# Substitutions in a minibinder against a Desulfuromonas sorting-domain protein

The target was the secretion system C-terminal sorting domain-containing protein from Desulfuromonas sp. SDB, possibly a single domain of it: MGVEEEPFPQYPEYPNISIENISSGQVKISFIQSHEGNLNFSVYDLSGRIIDRPLEGFQDEGECSINLTGYRPGVYFYQIEIGEKDWRGKFQIF

The starting design was an 89-residue minibinder: MSISDRITELLKNKPFEEASEILEEFGKVAFKYAKKHNAKFTLGLIQEEKVGDKYEMVNIEDLLNVDESIKNDPEFQKALEETFEKVKQ

Modelled complex:
């Protein structure tokens, strides 16, 4: 009898994104991509201007990480698109 | 209760913009003490998912994890508590 987790994890297919802030001024963005498909990871400044697309193209499901370098300290927006799915948020470079 | 659990409880009923601004305050504190101790921290990202024409907040777990040297600093603990009190206004 199953007494463990739910039969279907509630949207574990959502990218569970985290940022590791390394005191060396480098940032690693990690997430779990739960679906294969065309992925666009876009980064915007506070004015809404796109400044980087660190990852785009077809990706298999699994763990994914992106190292960001050369960013000035500040607050940035991101958007992740996978197929018809769309997520957005903010992150900060220190 | 872990630091992350406390932050999750604080943010779970707040709108995305407010929750994001509050999390930024915790990030500033973590960064200050990461510099002091030449150590690392991880800041989780609050996300919105597009559902129809609207965005809904998701993924508000594991929002702050700091190295033991930071966690064990009494000044960090004090700054952390002050931040919790500040953002409850």
């Amino acid at each position: 009898m199953g007494v463990e987790e739910e039969p279907f994890p509630q949207y574990p297919e959502y990218p569970n994104i985290s940022i590791e802030n390394i005191s060396s001024g480098q940032v690693k963005i990690s997430f779990i991509q739960s679906h294969e498909g065309n992925l666009n990871f876009s980064v915007y400044d506070l004015s809404g201007r796109i400044i980087d697309r660190p990852l785009e193209g077809f990706q298999d499901e699994g763990e994914c990480s992106i190292n960001l370098t050369g960013y000035r300290p500040g607050v940035y927006f991101y958007q992740i698109e996978i197929g018809e799915k769309d997520w957005r948020g903010k992150f900060q470079i220190f | 209760m872990s630091i992350s659990d406390r932050i999750t409880e604080l943010l779970k009923n707040k709108p995305f913009e407010e929750a994001s601004e509050i999390l930024e305050e915790f990030g500033k504190v973590a960064f200050k003490y990461a510099k002091k101790h030449n150590a690392k921290f991880t800041l989780g990202l609050i996300q919105e998912e597009k559902v129809g024409d609207k965005y809904e907040m998701v993924n508000i777990e594991d929002l702050l994890n700091v190295d033991e040297s930071i966690k064990n600093d009494p000044e960090f603990q004090k700054a952390l508590e002050e931040t919790f009190e500040k953002v409850k206004q």

The site covered target strand residues 18–21, 78–80 and 86–90, along with nearby residues such as Y14, I17 and F94. The binder met it with its second helix, its short strands and their loops.

All structures and binding effects here came from calculation, not experiment. Each trial altered the running best, initially the starting design, and substitutions were carried forward only when predicted binding improved.

## Trial 1: G27V and E48D

Binder G27, in helix 2, grazed target F94. Binder E48, in strand 2, lay against target R88, forming a salt bridge and a backbone hydrogen bond. Predicted binding was reduced, and the variant could not be placed reliably. Valine may have crowded the helix face, or the shorter aspartate may have reached R88 poorly.

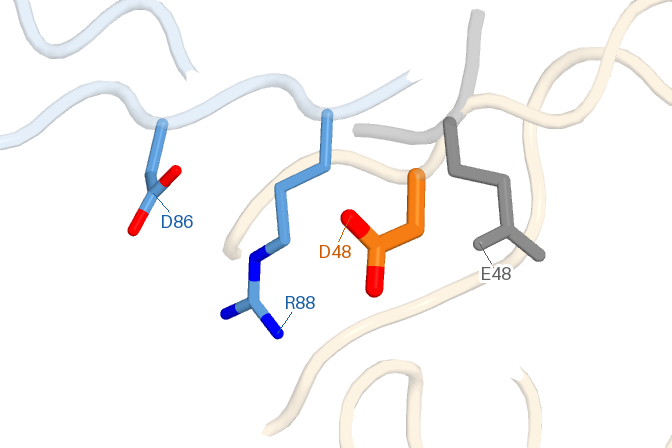
E48D near target D86 and R88, with the old side chain in gray, the new one in orange and target residues in blue. In every panel, a dashed line is a polar contact in that particular model; the discussion ignores those that don't recur across predictions.

## Trial 2: Y55A

Binder Y55, in strand 3, hydrogen-bonded to target D86 and rested against both D86 and R88. The alanine variant was predicted to bind more weakly, with no dependable binding geometry. A methyl group probably could not replace either the ring's surface or its hydroxyl.

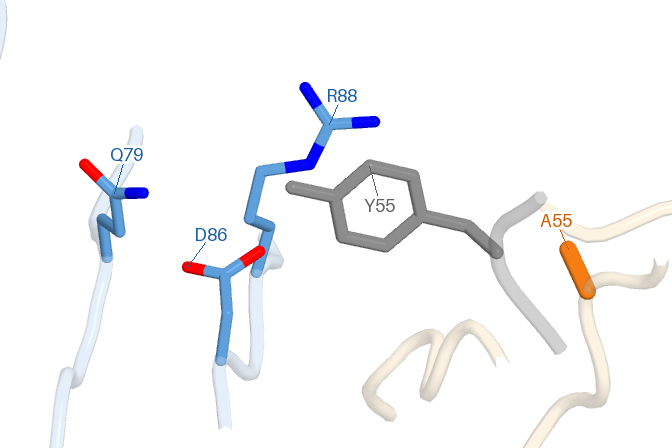
Y55A beside target Q79, D86 and R88.

## Trial 3: F16L and E48R

Binder F16, in helix 2, lay over target G89, while binder E48 paired with target R88. The two substitutions reduced predicted binding and left the pose uncertain. Arginine facing arginine would be expected to repel, although losing the aromatic ring may also have mattered.

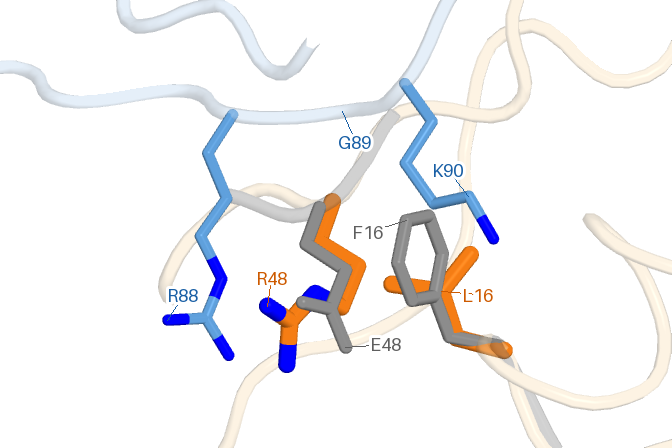
E48R and F16L, overlaid on the earlier pose, with target R88, G89 and K90.

## Trial 4: E49K

Binder E49, in strand 2, formed a salt bridge with target K85 and touched target W87. Reversing its charge left predicted binding essentially unchanged. The lysine settled against target Y14 instead, and binder T42 gained contact with target E20. The K85 bridge was apparently dispensable, or the new contacts offset its loss.

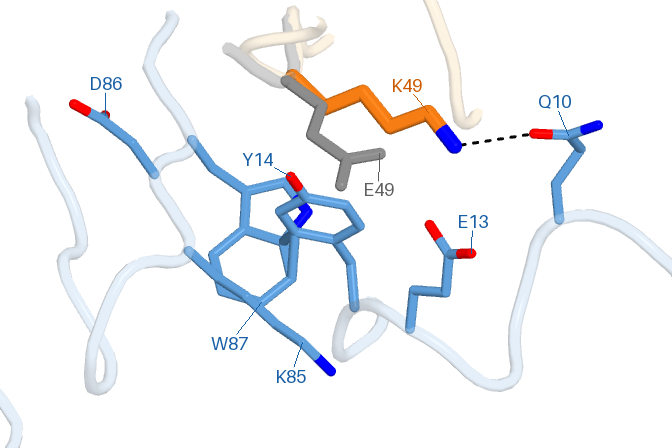
E49K among target Y14, K85, D86 and W87.

## Trial 5: E24D and A39S

Binder E24, in helix 2, made a salt bridge with target K90, whereas the binder's loop residue A39 had no stable contact. Predicted binding stayed about the same. D24 only brushed target K90 and Q92, and S39 still found no partner, suggesting that this bridge contributed little.

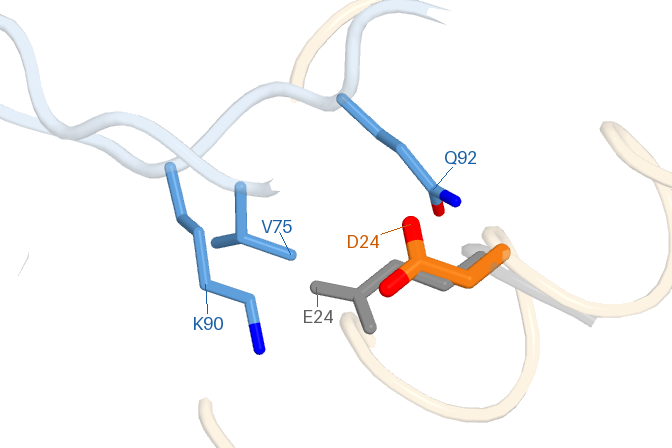
E24D near target V75, K90 and Q92.

## Trial 6: S20N and E48K

Binder S20, in helix 2, sat against target K90, and binder E48 was bridged to target R88. This variant was predicted to bind much more weakly, and no trustworthy pose emerged. A positive charge facing R88 was again a likely cause, though the larger asparagine could have shared the blame.

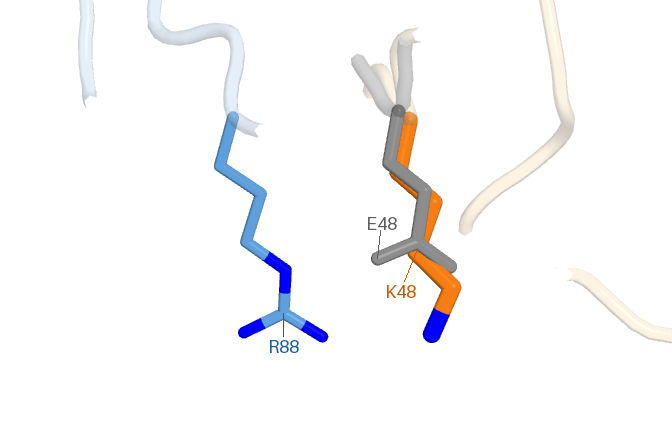
E48K, overlaid on the earlier pose, with target R88.

## Trial 7: F16Y and I60Y

Binder F16 covered target G89, and binder I60, in a loop, made no lasting contact. Predicted binding improved, and this variant became the running best.

Y16 hydrogen-bonded to the backbone of target K90, and binder Q47 gained a bond to the backbone of target N16, while binder S20 drew away from K90. Y60 stayed clear of the target. Tyrosine keeps the ring and adds a hydroxyl, making position 16 a plausible source of the gain, but an indirect effect of Y60 could not be excluded.

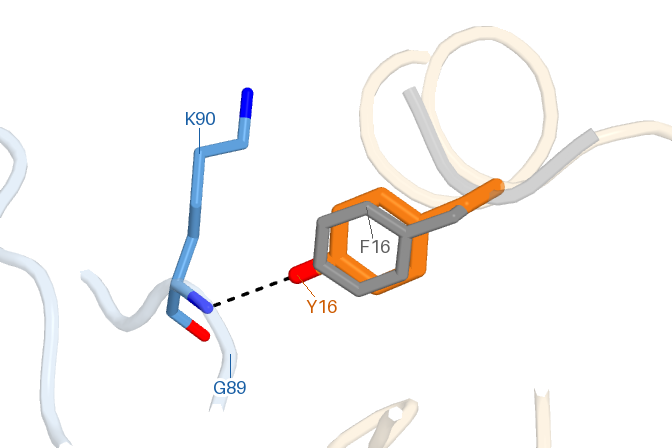
F16Y beside target G89 and K90.

## Trial 8: L43I and L45D

Binder L43, in strand 1, shared a backbone hydrogen bond with target I19. The binder's loop residue L45 bonded to the backbone of target I17 and nestled among I17, I19, Y78 and F91. The variant was predicted to bind more tightly, so both substitutions joined the running best.

I43 kept its backbone bond and added side-chain contact with I19. D45 still touched I17 and Y78 but now hydrogen-bonded to target Y78 and the K90 backbone. Binder Q47 also bonded to Y78, and binder S20 to K90, while binder Y16 lost its bond there. A polar network seemed to suit this partly hydrophobic patch, and branched isoleucine suits strands, but the two effects were not separated.

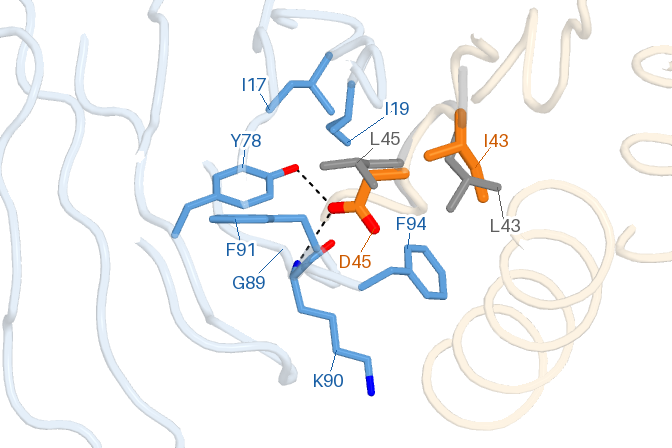
L45D and L43I among target I17, I19, Y78, K90 and F91.

## Trial 9: E48D

Binder E48 still held target R88 through a salt bridge and a backbone hydrogen bond. Shortening it by one methylene greatly reduced predicted binding and left no reliable pose. Since the charge was preserved, glutamate's reach, or its better fit in a strand, probably mattered.

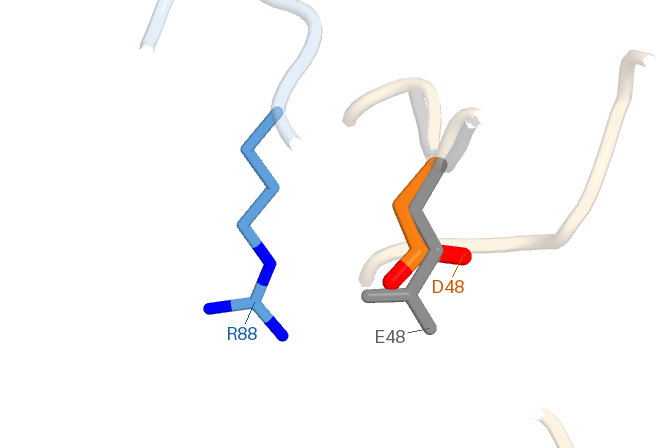
E48D opposite target R88.

## Trial 10: K28Q

Binder K28, in helix 2, made only glancing contact with target F94. With glutamine there, predicted binding was sharply reduced. Yet Q28 rested against F94, and binder E48 regained close contact with target R88. The contacts did not explain the loss.

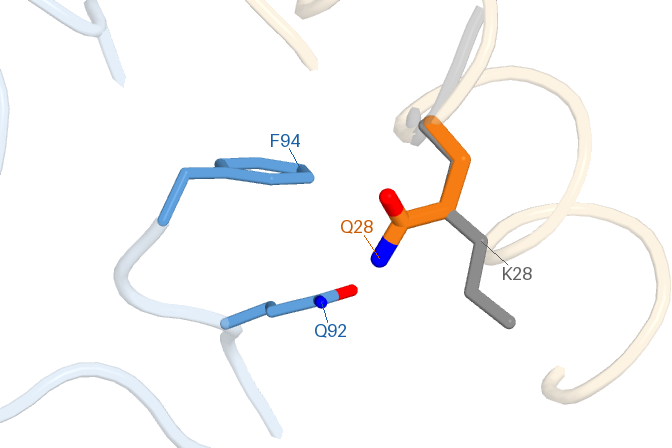
K28Q near target Q92 and F94.

## Trial 11: F31Q and D45G

Binder F31, in helix 2, leaned on target F94, and binder D45 hydrogen-bonded to target Y78 and the K90 backbone. The variant was predicted to bind far more weakly.

Q31 still touched F94, but G45 made only a backbone bond to target I17, and binder Q47 lost its bond to Y78. New bonds from binder Y16 and E17 to K90 did not compensate. Dismantling the network around Y78, removing the aromatic ring, or both may have been responsible.

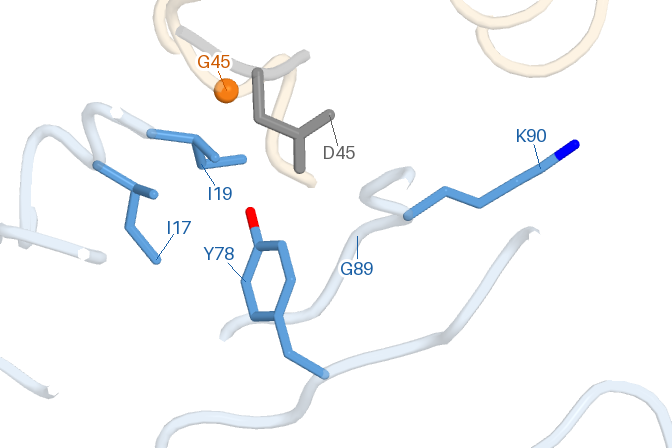
D45G with target I17, I19, Y78 and K90.

## Trial 12: I43Y and G44V

Binder I43 engaged target I19 through backbone and side chain, while G44, in the adjoining binder loop, skimmed target I17, S18 and I19. Predicted binding was greatly reduced, and the binder's placement became unreliable. Both substitutions added bulk where the backbones ran close together, possibly disrupting their pairing.

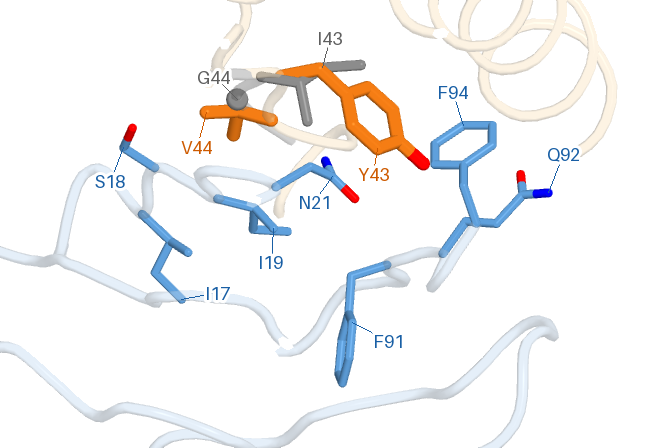
I43Y and G44V near target I17, S18, I19 and F94.

## Trial 13: F41V

Binder F41, in strand 1, lay against target N21 and F94 and shared a backbone hydrogen bond with N21. Valine reduced predicted binding substantially. The backbone bond survived, but both side-chain contacts disappeared, suggesting that a small hydrophobic residue could not span this surface.

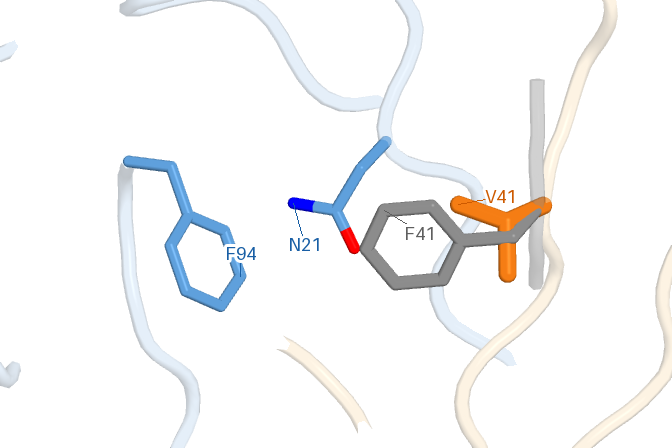
F41V beside target N21 and F94.

## Trial 14: E24Q

Binder E24 formed its salt bridge with target K90. Replacing the acid with an amide improved predicted binding, and Q24 was carried into the running best.

Q24 only grazed target V75, K90 and Q92. Meanwhile, binder E17 formed a salt bridge with K90, and binder Y16 and D45 closed against that lysine, as binder S20 lost its bond to it. Removing a competing acid may have let K90 settle among other partners. Loosening the bridge was evidently not enough by itself, since the earlier D24 variant had brought no gain.

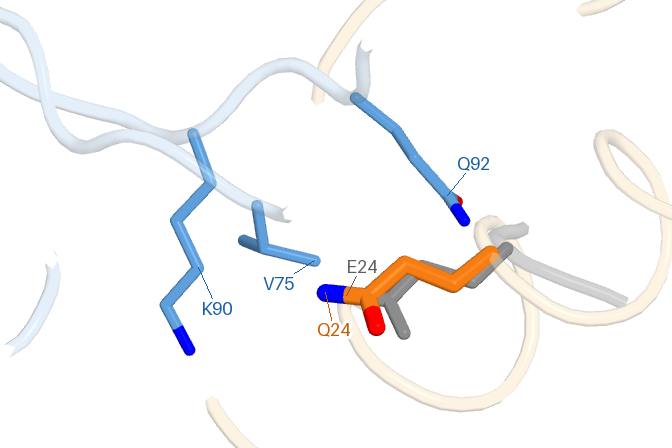
E24Q near target V75, K90 and Q92.

## Trial 15: Y16F and Q24E

Binder Y16 rested on target K90, and binder Q24 lightly touched target V75, K90 and Q92. Restoring both starting residues greatly reduced predicted binding, with no well-defined pose. E24 had been compatible with a defined pose in trial 8, so losing the tyrosine hydroxyl probably contributed.

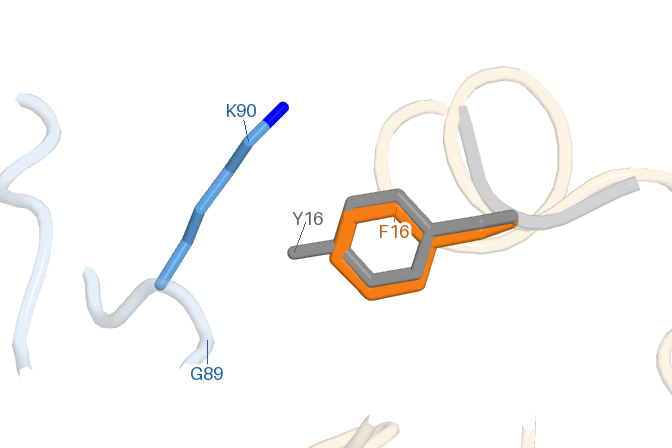
Y16F, overlaid on the earlier pose, with target G89 and K90.

## Trial 16: E17F and K40S

Binder E17, in helix 2, was salt-bridged to target K90, and the binder's loop residue K40 to target E20. The variant was predicted to bind much more weakly. F17 found no consistent partner, and S40 merely brushed target E20, N21 and I22. Binder S20 and N59 gained hydrogen bonds to target K90 and N16, respectively, but these apparently could not make up for losing one or both charge pairs.

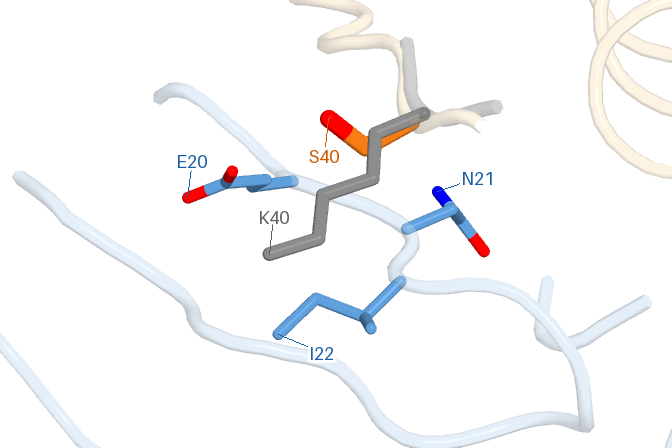
K40S beside target E20, N21 and I22.

## Trial 17: F41Q and E49V

Binder F41 spanned target N21 and F94, while binder E49 touched target W87. Predicted binding was markedly reduced, and no reliable arrangement was found. Position 49 had earlier tolerated lysine, whereas position 41 had been sensitive, so the lost ring was the likelier cause, though valine at 49 was never tested alone.

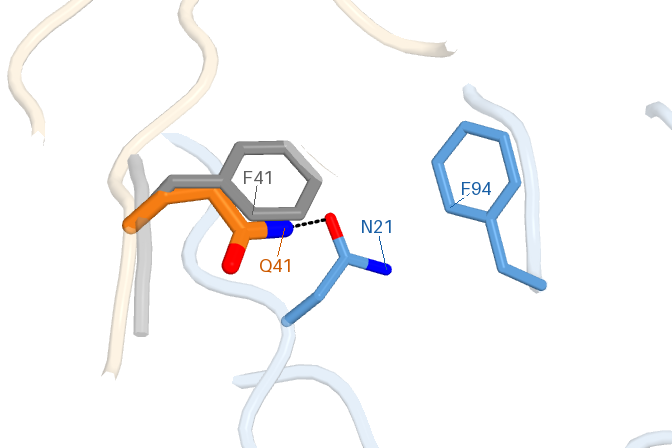
F41Q near target N21 and F94.

## Trial 18: K40Y and Q47K

Binder K40 paired with target E20. Binder Q47, in strand 2, lay against target I17 and hydrogen-bonded to target Y78 and the backbones of N16 and I17. The variant was predicted to bind far more weakly, and its pose was uncertain. Tyrosine cannot form a salt bridge, and lysine cannot both donate and accept hydrogen bonds as glutamine does, so either change could have been costly.

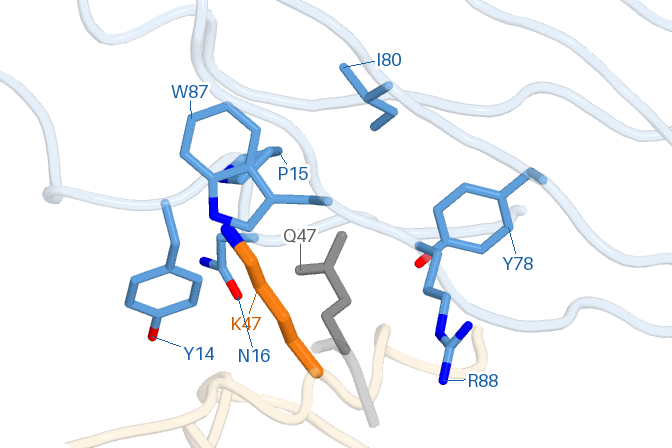
Q47K, overlaid on the earlier pose, with target Y14, P15, N16 and Y78.

## Trial 19: S20A and F41L

Binder S20 was only just in reach of target K90, and binder F41 covered target N21 and F94. Predicted binding was strongly reduced. A20 remained marginal, while L41 kept the backbone bond to N21 but lost both side-chain contacts. Binder I43 shifted its contact from target I19 to F94, and binder D45 loosened against K90. The resemblance to F41V pointed to the missing ring, although S20A was not isolated.

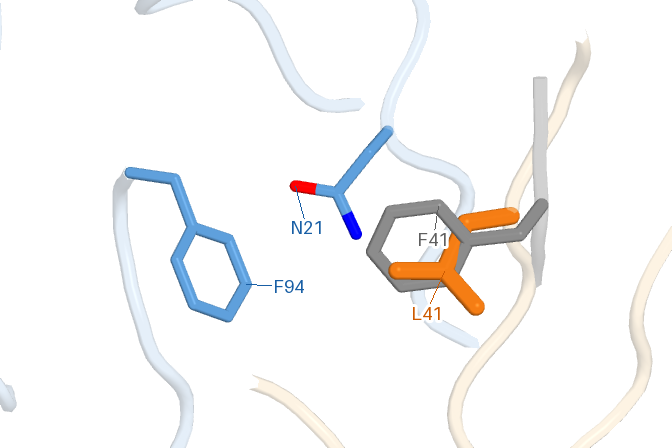
F41L beside target N21 and F94.

## The final design

The best design overall came from trial 14 and carried F16Y, E24Q, L43I, L45D and I60Y. It was predicted to bind far more tightly than the starting design, with a confidently modelled interface.

Its sequence was: MSISDRITELLKNKPYEEASEILQEFGKVAFKYAKKHNAKFTIGDIQEEKVGDKYEMVNYEDLLNVDESIKNDPEFQKALEETFEKVKQ

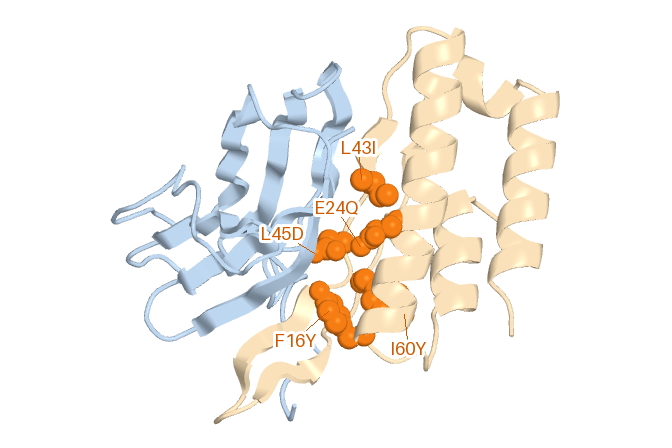
The final complex, with the target in pale blue, the binder in pale orange and side chains that differ from the start as orange spheres.

## What this target wants from a binder

The predictions favored backbone pairing along two stretches of the target: binder positions 41 and 43 with target N21 and I19, and binder positions 48 and 50 with target R88 and D86. The clearest side-chain preferences were phenylalanine at binder 41 across target N21 and F94, glutamate at 48 opposite target R88, and tyrosine at 55 over target D86 and R88. Lysine was also preferred to glutamine at binder 28, for reasons that remained unclear.

Near target K90, the predictions favored neutral glutamine at binder 24 and probably tyrosine at 16. Paired substitutions gave more tentative support to binder I43 against target I19, binder D45 and Q47 bonding to target Y78, and binder F31 on target F94. The same caution applied to the salt bridges from binder E17 and K40 to target K90 and E20.

The predictions argued against a shorter or positive residue at binder 48, a nonaromatic residue at 41, truncation at 55, and added bulk at 43 and 44 together. Binder positions 39 and 49 appeared more forgiving, accepting serine and lysine, respectively.